The target is the ribosome-associated translation inhibitor RaiA from Gammaproteobacteria: MKIKISTRDFELPDYLEEHIENMFSKFDKFKISFTSIDVFMKFEEDHKFMVEIATKSNLGQTDSNGESKELMEGVNEAFSRLERLLIKKKEKPLAHRAEHAKAQKEHLVDEDNDSPLID

The starting binder is an antibody Fv: VH: EVQLVQSGAEVKKPGASVKVSCKASGYRVALYATHWVRQAPGQGLEWIGGIFPYFDEIYYRRKFQGRVTMTADTSTSTVYMELSSLRSEDTAVYYCARFLQLEDEIVRALAYWGQGTLVTVSS VL: DVQVTQSPSSLSASVGDRVTITCRSSQSVLSYLGRNRLSWYLHKPGKAPQLLIYDASNRASGVPDRFSGSGSGTDFTLTISSLQPEDFATYYCLQNRYGPWTFGQGTKVEIK

Backbone model:
């Protein structure tokens, strides 16, 4: 799986990098052949994280975004929106439509940090 | 411009503690991990651990666990490393450092270093 | 822990010589994103370490092109193609694929 991860104005902790990779592994079950996956994340001045996902596949270009004060929530939002868009394209193979993802507050996910000592 | 400026040299007795500061400028210290590396006289470089304030991540090399505490004060852009129960072998120059920033990428290599803080533990 | 072994521990060379330092890791340091988590540093007495090479083969900004890095997985090489008087220093490799992060023991390069 070739996932390009880019960040601006913050460093991505290792456990979140692994989380992103695991979330994309779910698409092995779907018949979607990705040629590129780009994940861009930025810390904004208002203390929110912006997450953008851009993909190219046999279903065309499919993009999503998410944002939250908690990076994990922003990542999960962007991925959930991406998944929904890909499912729609798989069920409706007609003319291409560009749909803009909408930012929406999602439930936070409770966690204790259990990450290993990986740089 | 990224800069890391450390507190001055310290002389301590065995059993005491030392707290070294690392003041960051040119970036938001909470959003990047800060790592600590030391070099004892006649020896190589040794990674001690690191702290990533925003995500509450703290990593200690096992030999220091229980004696080292890393903290951050984001209002003053300063990271601290405190080493307790000092021994003569803790005599070293202590460095803070962080990863290289390229345009849209953090490279996992230590590019920005403080000037070093000599800690001398006299027996 | 991942062991990192540098060779040689020290060497003497003349200005203009080609110098080769090796770094071997007990485990592969190639990340799941396809990056070798190995970097090279120059360290002179009284100064902070200086990053020379990141991701095994990329020169950091401001590093002269006589410095080059190569290798992947477990075996890595730093090459100085034409040694200069200012290159007298101790050189370290660092693996940071696995915690704890481990430096090689260092290679002291002395100018004849």
């Amino acid at each position: 799986m070739k996932i390009k991860i880019s960040t601006r104005d913050f460093e991505l902790p290792d456990y979140l990098e692994e989380h992103i990779e695991n979330m994309f592994s779910k698409f092995d079950k779907f018949k979607i052949s990705f040629t590129s996956i780009d994940v861009f994340m930025k810390f904004e001045e208002d203390h929110k994280f912006m997450v953008e996902i851009a993909t190219k596949s046999n279903l065309g270009q499919t993009d999503s975004n998410g944002e939250s004060k908690e990076l994990m929530e922003g990542v999960n939002e962007a991925f959930s929106r991406l998944e929904r868009l890909l499912i729609k394209k798989k069920e409706k193979p007609l003319a291409h439509r560009a749909e803009h993802a909408k930012a929406q507050k999602e439930h936070l996910v409770d966690e204790d940090n259990d990450s290993p000592l990986i740089d | 411009e990224v800069q890391l400026v450390q507190s001055g040299a310290e002389v301590k007795k065995p059993g005491a503690s030392v707290k070294v500061s690392c003041k960051a400028s040119g970036y938001r210290v909470a959003l990047y991990a800060t790592h600590w590396v030391r070099q004892a006289p006649g020896q190589g470089l040794e990674w001690i651990g690191g702290i990533f304030p925003y995500f509450d991540e703290i990593y200690y090399r096992r030999k220091f666990q229980g004696r080292v505490t890393m903290t951050a004060d984001t209002s003053t852009s300063t990271v601290y490393m405190e080493l307790s129960s000092l021994r003569s072998e803790d005599t070293a120059v202590y460095y803070c450092a962080r990863f290289l920033q390229l345009e849209d990428e953090i490279v996992r290599a230590l590019a920005y270093w403080g000037q070093g803080t000599l800690v001398t533990v006299s027996s | 822990d991942v062991q990192v072994t540098q060779s040689p521990s020290s060497l003497s060379a003349s200005v203009g010589d080609r110098v080769t330092i090796t770094c071997r890791s007990s485990q592969s340091v190639l990340s799941y994103l396809g990056r070798n988590r190995l970097s090279w540093y120059l360290h002179k007495p009284g100064k902070a370490p200086q990053l020379l090479i990141y991701d095994a083969s990329n020169r950091a900004s401001g590093v002269p092109d006589r410095f080059s890095g190569s290798g992947s997985g477990t075996d890595f090489t730093l090459t100085i193609s034409s040694l200069q008087p200012e290159d007298f220093a101790t050189y370290y490799c660092l693996q940071n694929r696995y915690g704890p992060w481990t430096f090689g023991q260092g290679t002291k390069v002395e100018i004849k």

Binder residues are marked HC (heavy chain) or LC (light chain), and numbering is sequential along each chain. The site mixes greasy and acidic surfaces. HC Leu31, Tyr54 and Phe55 cover a hydrophobic patch formed by target Phe10, Pro13, Phe43, Phe49 and Leu71. Several HC loops converge on target Glu11, HC Arg108 pairs with target Asp14 and Glu17, and LC Tyr32 lies against the helix bearing Glu17.

Each round tests swaps on the template, the best design so far. All structures and outcomes here are computed, not measured.

## Round 1: Histidine and phenylalanine

Would the binder bind better or worse after HC R108H and LC G99F?

Result: Far worse, the prediction says, so the template stays.

HC Arg108 forms salt bridges with target Asp14 and Glu17, which a shorter, mostly neutral histidine is unlikely to maintain. LC Gly99 has no steady contact, and phenylalanine adds bulk there. The variant has no reliable pose, and either swap could be responsible.

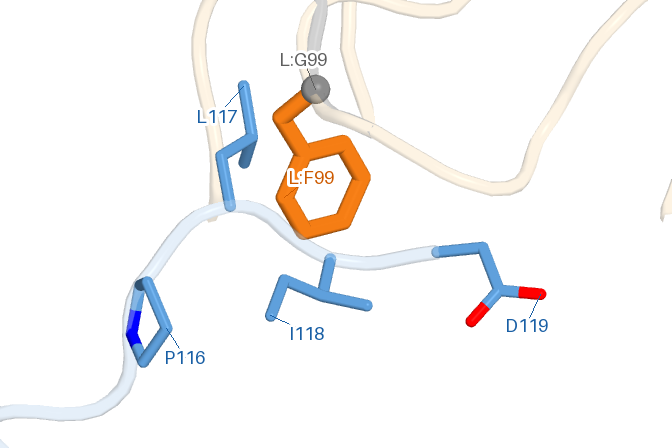
LC G99F overlaid on the template's pose, with the old residue gray, the new one orange and target Pro116 to Asp119 blue. Here and below, any dashes link polar atoms that lie close in one sampled model; the description keeps to bonds found in a majority of the models.

## Round 2: Proline and serine in CDR-H3

Does the HC F99P plus HC E105S variant improve binding?

Result: No, it is a large predicted regression, and both swaps are dropped.

In the template, HC Phe99 rests against target Glu11, while HC Glu105 only grazes target Thr7. The variant cannot be placed with confidence. Proline is the likelier culprit, since it removes an aromatic ring and constrains the backbone, but it is not tested alone.

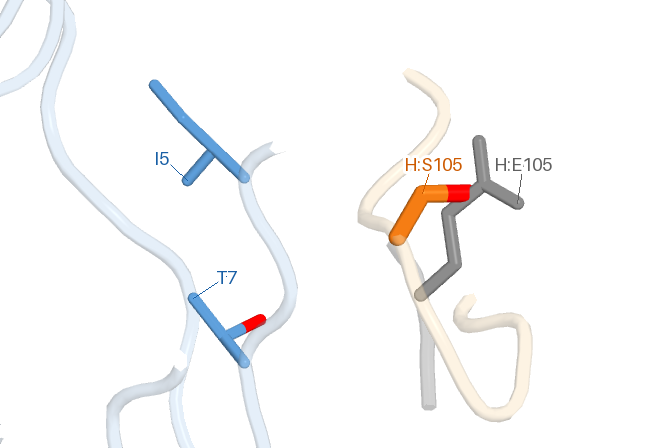
HC E105S overlaid on the template's pose, with target Ile5 and Thr7.

## Round 3: Arginine and methionine

Do HC I106R and LC P100M leave affinity intact?

Result: No, predicted affinity drops sharply, and the template is unchanged.

HC Ile106 sits against target Glu11, and LC Pro100 makes no lasting contact. Arginine near a glutamate sounds attractive, yet no convincing pose emerges. Losing either isoleucine's compact packing or proline's hold on loop shape might explain it.

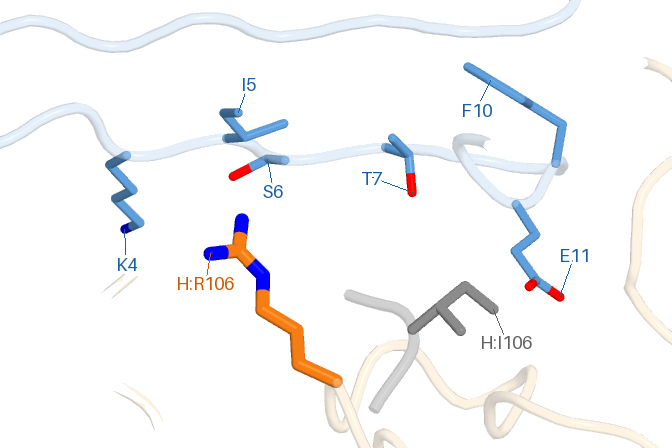
HC I106R overlaid on the template's pose, with target Lys4 to Thr7, Phe10 and Glu11.

## Round 4: Moving charges around

Is binding better or worse with HC F52R, HC R108Y and LC R37E?

Result: Much worse, as modelled, so none is kept.

These swaps remove the HC Phe52 ring from target Glu11 and Pro13, and the HC Arg108 charge from target Asp14 and Glu17. They also put an acid where LC Arg37 brushes target Glu17, inviting repulsion. Any of these could hurt, and there is no trustworthy pose to inspect.

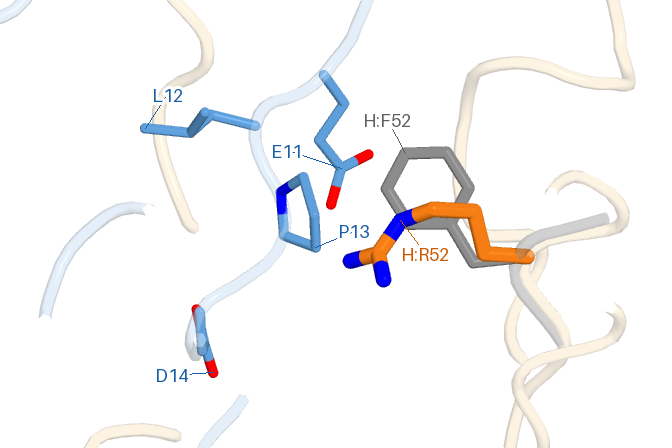
HC F52R overlaid on the template's pose, with target Glu11 to Asp14.

## Round 5: Leucine at HC 55

Is HC F55L alone an improvement?

Result: No, predicted binding falls steeply, and phenylalanine stays.

HC Phe55 nestles among target Phe10, Pro13, Phe49 and Leu71. Leucine is hydrophobic too, but with it the binder has no dependable placement. The patch probably needs the reach and broad, flat face of the ring.

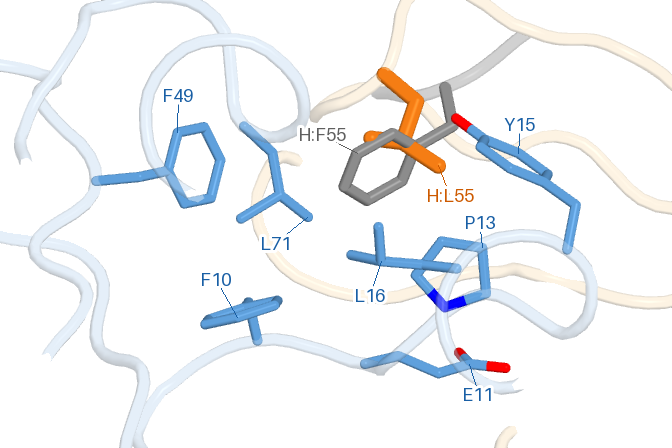
HC F55L with target residues including Phe10, Pro13, Phe49 and Leu71.

## Round 6: An aspartate in, an aspartate out

Does affinity survive HC L31D, HC D104G and LC Y98L?

Result: No, it is predicted to drop heavily, and the set is discarded.

HC Leu31 touches target Phe10 and Phe43, unwelcoming neighbors for aspartate. HC Asp104 has a backbone hydrogen bond to target Thr7 and a salt bridge to target Arg8; glycine removes the charge and may loosen the loop. LC Tyr98 has no stable contact. The new pose is too uncertain to apportion blame.

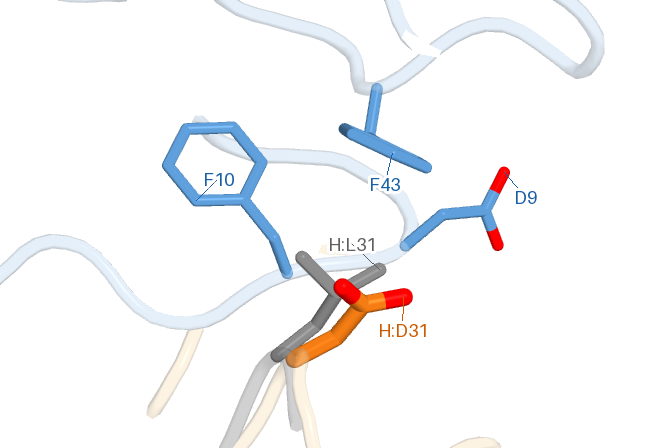
HC L31D overlaid on the template's pose, with target Asp9, Phe10 and Phe43.

## Round 7: Opposite charges

Would HC F52D with LC G99R bind better or worse?

Result: Far worse, by prediction, so the starting design remains the template.

Aspartate replaces a ring lying against target Glu11 and Pro13, plausibly sacrificing packing while bringing like charges together. Arginine replaces a glycine that has no regular partner. With no credible pose, its own effect cannot be read.

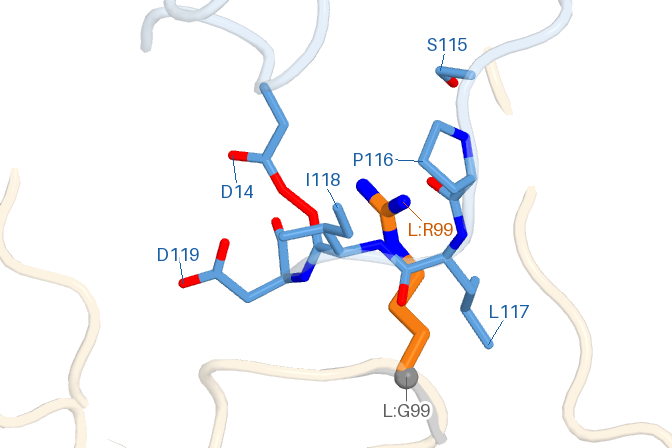
LC G99R overlaid on the template's pose, with target Asp14 and Ser115 to Asp119.

## Round 8: Lysine, serine and tyrosine

Do HC F52K, HC E57S and LC R97Y improve binding?

Result: No, they bring a large computed regression and are left behind.

Flexible lysine replaces the HC Phe52 ring beside target Pro13, and serine shortens HC Glu57, which leans on target Tyr15. LC Arg97 has no steady contact in this template. Lost CDR-H2 packing is a reasonable guess, though the variant's placement is unresolved.

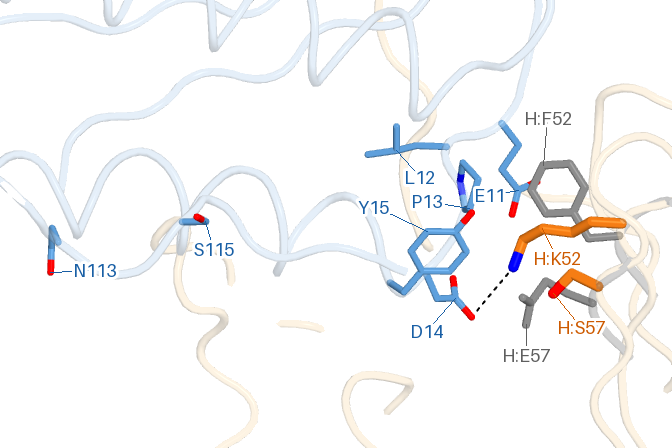
HC F52K and HC E57S with target residues including Glu11 to Tyr15.

## Round 9: Lysine at LC 99

Does LC G99K leave affinity unchanged?

Result: No, predicted affinity actually increases, and this becomes the template.

Where glycine had no consistent contact, LC Lys99 forms a salt bridge with target Asp14, the likely source of the gain. HC Arg108 also gains packing against target Glu17, and LC Tyr32 against target Phe24. Arginine offered the same charge in round 7, but HC F52D may have masked any benefit.

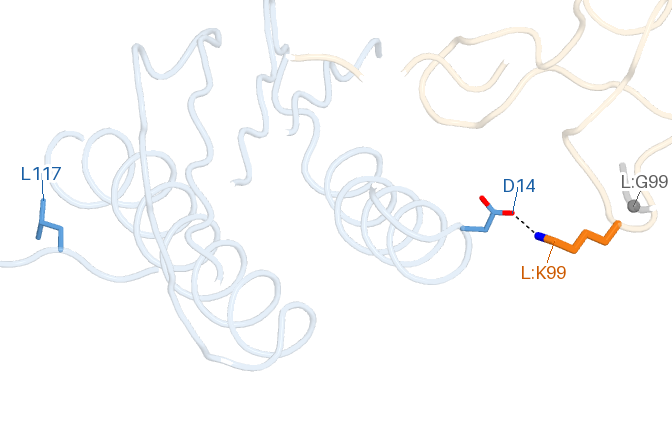
LC G99K with target Asp14 and Leu117.

## Round 10: Adding hydroxyls

Would binding be better or worse after HC F55Y, HC F99Y and LC R37S?

Result: Worse, according to the prediction, so the round 9 template stays.

HC Tyr55 keeps target Pro13 and Leu71 but loses Phe10 and Phe49, suggesting that its hydroxyl suits the greasy patch poorly. HC Tyr99 still meets target Glu11. LC Ser37 gives up the salt bridge that arginine makes with target Glu17 in this template. Hydrogen bonds appear elsewhere while other contacts vanish, and no swap is isolated.

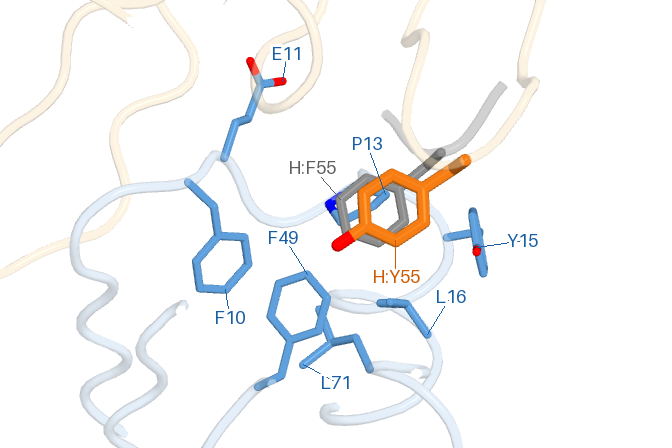
HC F55Y with target residues including Phe10, Pro13, Phe49 and Leu71.

## Round 11: A change of rings

Does combining HC F52H, LC Y32F and LC R37Y improve binding?

Result: Yes, it is a predicted improvement, and all three enter the template.

HC His52 preserves packing against target Pro13 and adds a hydrogen bond to the backbone of target Glu11. Unlike the arginine, aspartate and lysine tried here, it offers polarity while remaining a flat ring.

LC Phe32 loses tyrosine's hydrogen bond to target Asp28, but keeps target Glu21, Phe24 and Ser25 and reaches the hydrophobic Met1 and Ile3. LC Tyr37 trades the salt bridge with target Glu17 for a hydrogen bond. The credit belongs to the set.

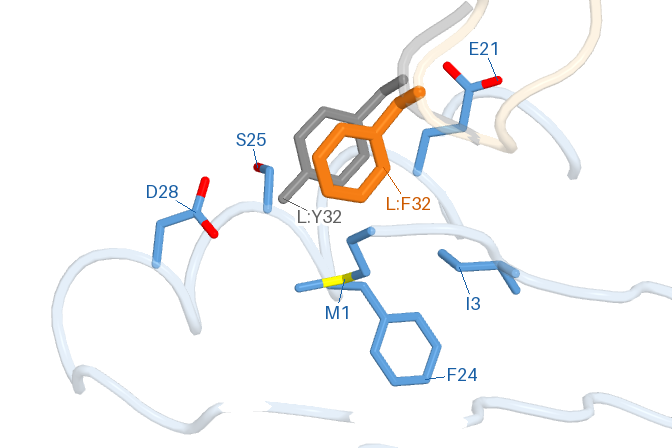
LC Y32F with target Met1, Ile3, Glu21, Phe24, Ser25 and Asp28.

## Round 12: Branched side chains in CDR-H1

Do HC R28I and HC L31V leave affinity intact?

Result: No, computed affinity drops, and neither is carried forward.

HC Arg28 only skims target Phe43, and isoleucine loses that touch. HC Val31 retains leucine's contacts with target Phe10 and Phe43, along with the backbone hydrogen bond to target Glu11. These small changes do not clearly explain the loss.

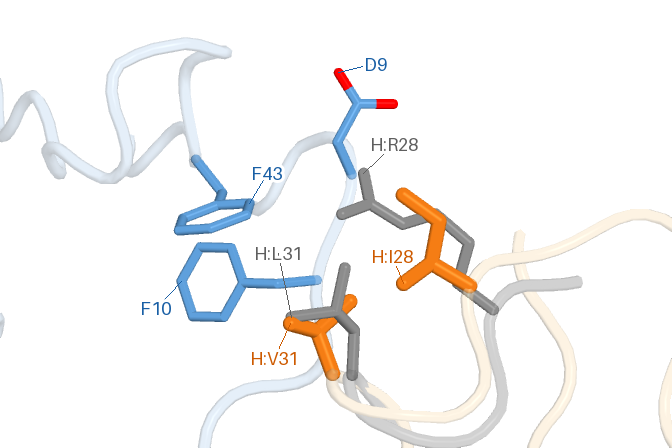
HC L31V and HC R28I with target Asp9, Phe10 and Phe43.

## Round 13: Serine and two bases

Would the binder do better or worse with HC E105S, HC R108K and LC Y37R?

Result: Neither; predicted binding is similar, and the round 11 template stays.

HC Lys108 bridges to target Asp14 and Glu17, where this template's arginine pairs only with Asp14. LC Arg37 turns the hydrogen bond to target Glu17 back into a salt bridge, and HC Ser105, like glutamate, hardly touches the target. Losses elsewhere, including the bridge from HC Asp104 to target Arg8, may offset the new pairs.

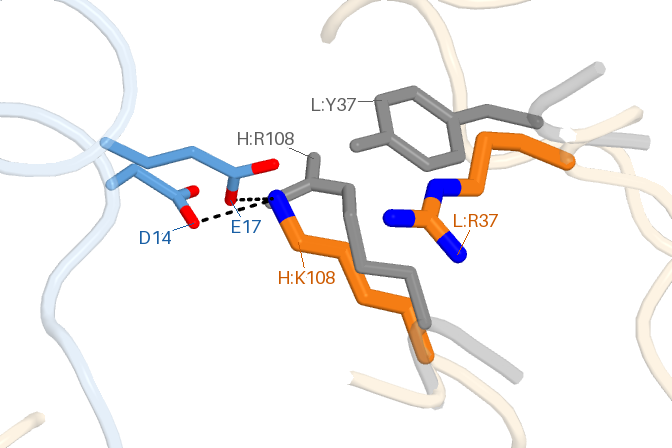
HC R108K and LC Y37R with target Asp14 and Glu17.

## Round 14: Replacing two aspartates

Does the HC D56R plus HC D104T variant represent an improvement?

Result: Yes, modelled binding improves, and both swaps are kept.

HC Thr104 gives up aspartate's salt bridge to target Arg8 and makes a backbone hydrogen bond with target Lys4. Alongside it, HC Glu105 gains a salt bridge with target Lys2, and HC Ile106 pairs backbones with target Ile5. HC Ile106 leaves target Glu11, and HC Arg108 loses its bridge to target Asp14.

CDR-H3 seems to settle differently along the target's first strand. HC 56 has no steady contact before or after, but arginine there could favor this acidic site from a distance, so either swap may contribute.

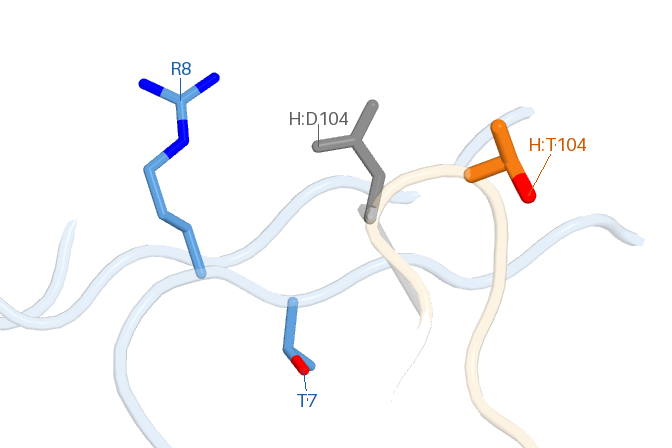
HC D104T with target Thr7 and Arg8.

## What RaiA wants from a binder

The best design comes from round 14 and is predicted to bind far better than the start. It carries HC F52H, D56R and D104T with LC Y32F, R37Y and G99K: VH: EVQLVQSGAEVKKPGASVKVSCKASGYRVALYATHWVRQAPGQGLEWIGGIHPYFREIYYRRKFQGRVTMTADTSTSTVYMELSSLRSEDTAVYYCARFLQLETEIVRALAYWGQGTLVTVSS VL: DVQVTQSPSSLSASVGDRVTITCRSSQSVLSFLGRNYLSWYLHKPGKAPQLLIYDASNRASGVPDRFSGSGSGTDFTLTISSLQPEDFATYYCLQNRYKPWTFGQGTKVEIK

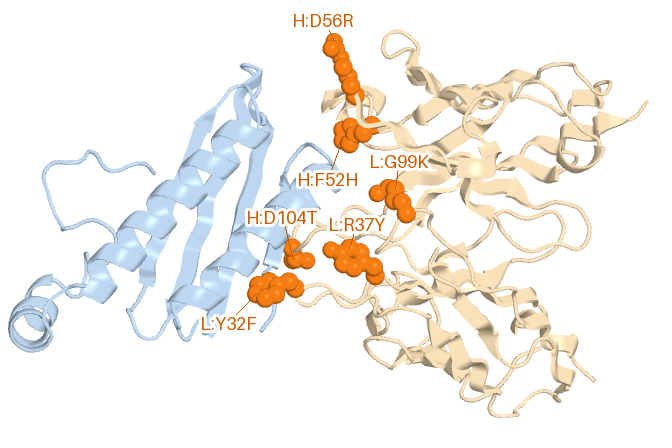
The final complex, with the target pale blue, the binder pale orange and side chains that differ from the start as orange spheres.

The predictions favor phenylalanine at HC 55 on the hydrophobic patch and lysine at LC 99 beside target Asp14. These are the firmest lessons, because each comes from a single swap. HC Leu31 and Tyr54 complete the cover over the patch.

More tentatively, the predictions favor a ring at HC 52 against target Pro13, with histidine adding a hydrogen bond, and a nonpolar ring at LC 32 by target Ile3 and Phe24. Around target Glu17, they favor positive charges or hydrogen bond donors: arginine or lysine at HC 108, and tyrosine or arginine at LC 37. HC 104 to 106 supply backbone hydrogen bonds and a salt bridge along the target's first strand.

Avoid leucine at HC 55. Be wary, too, of tyrosine there, charged residues at HC 52 or 106, aspartate or valine at HC 31, proline at HC 99 and loss of charge at HC 108, although each of these fares poorly in company with other swaps and is never tested alone.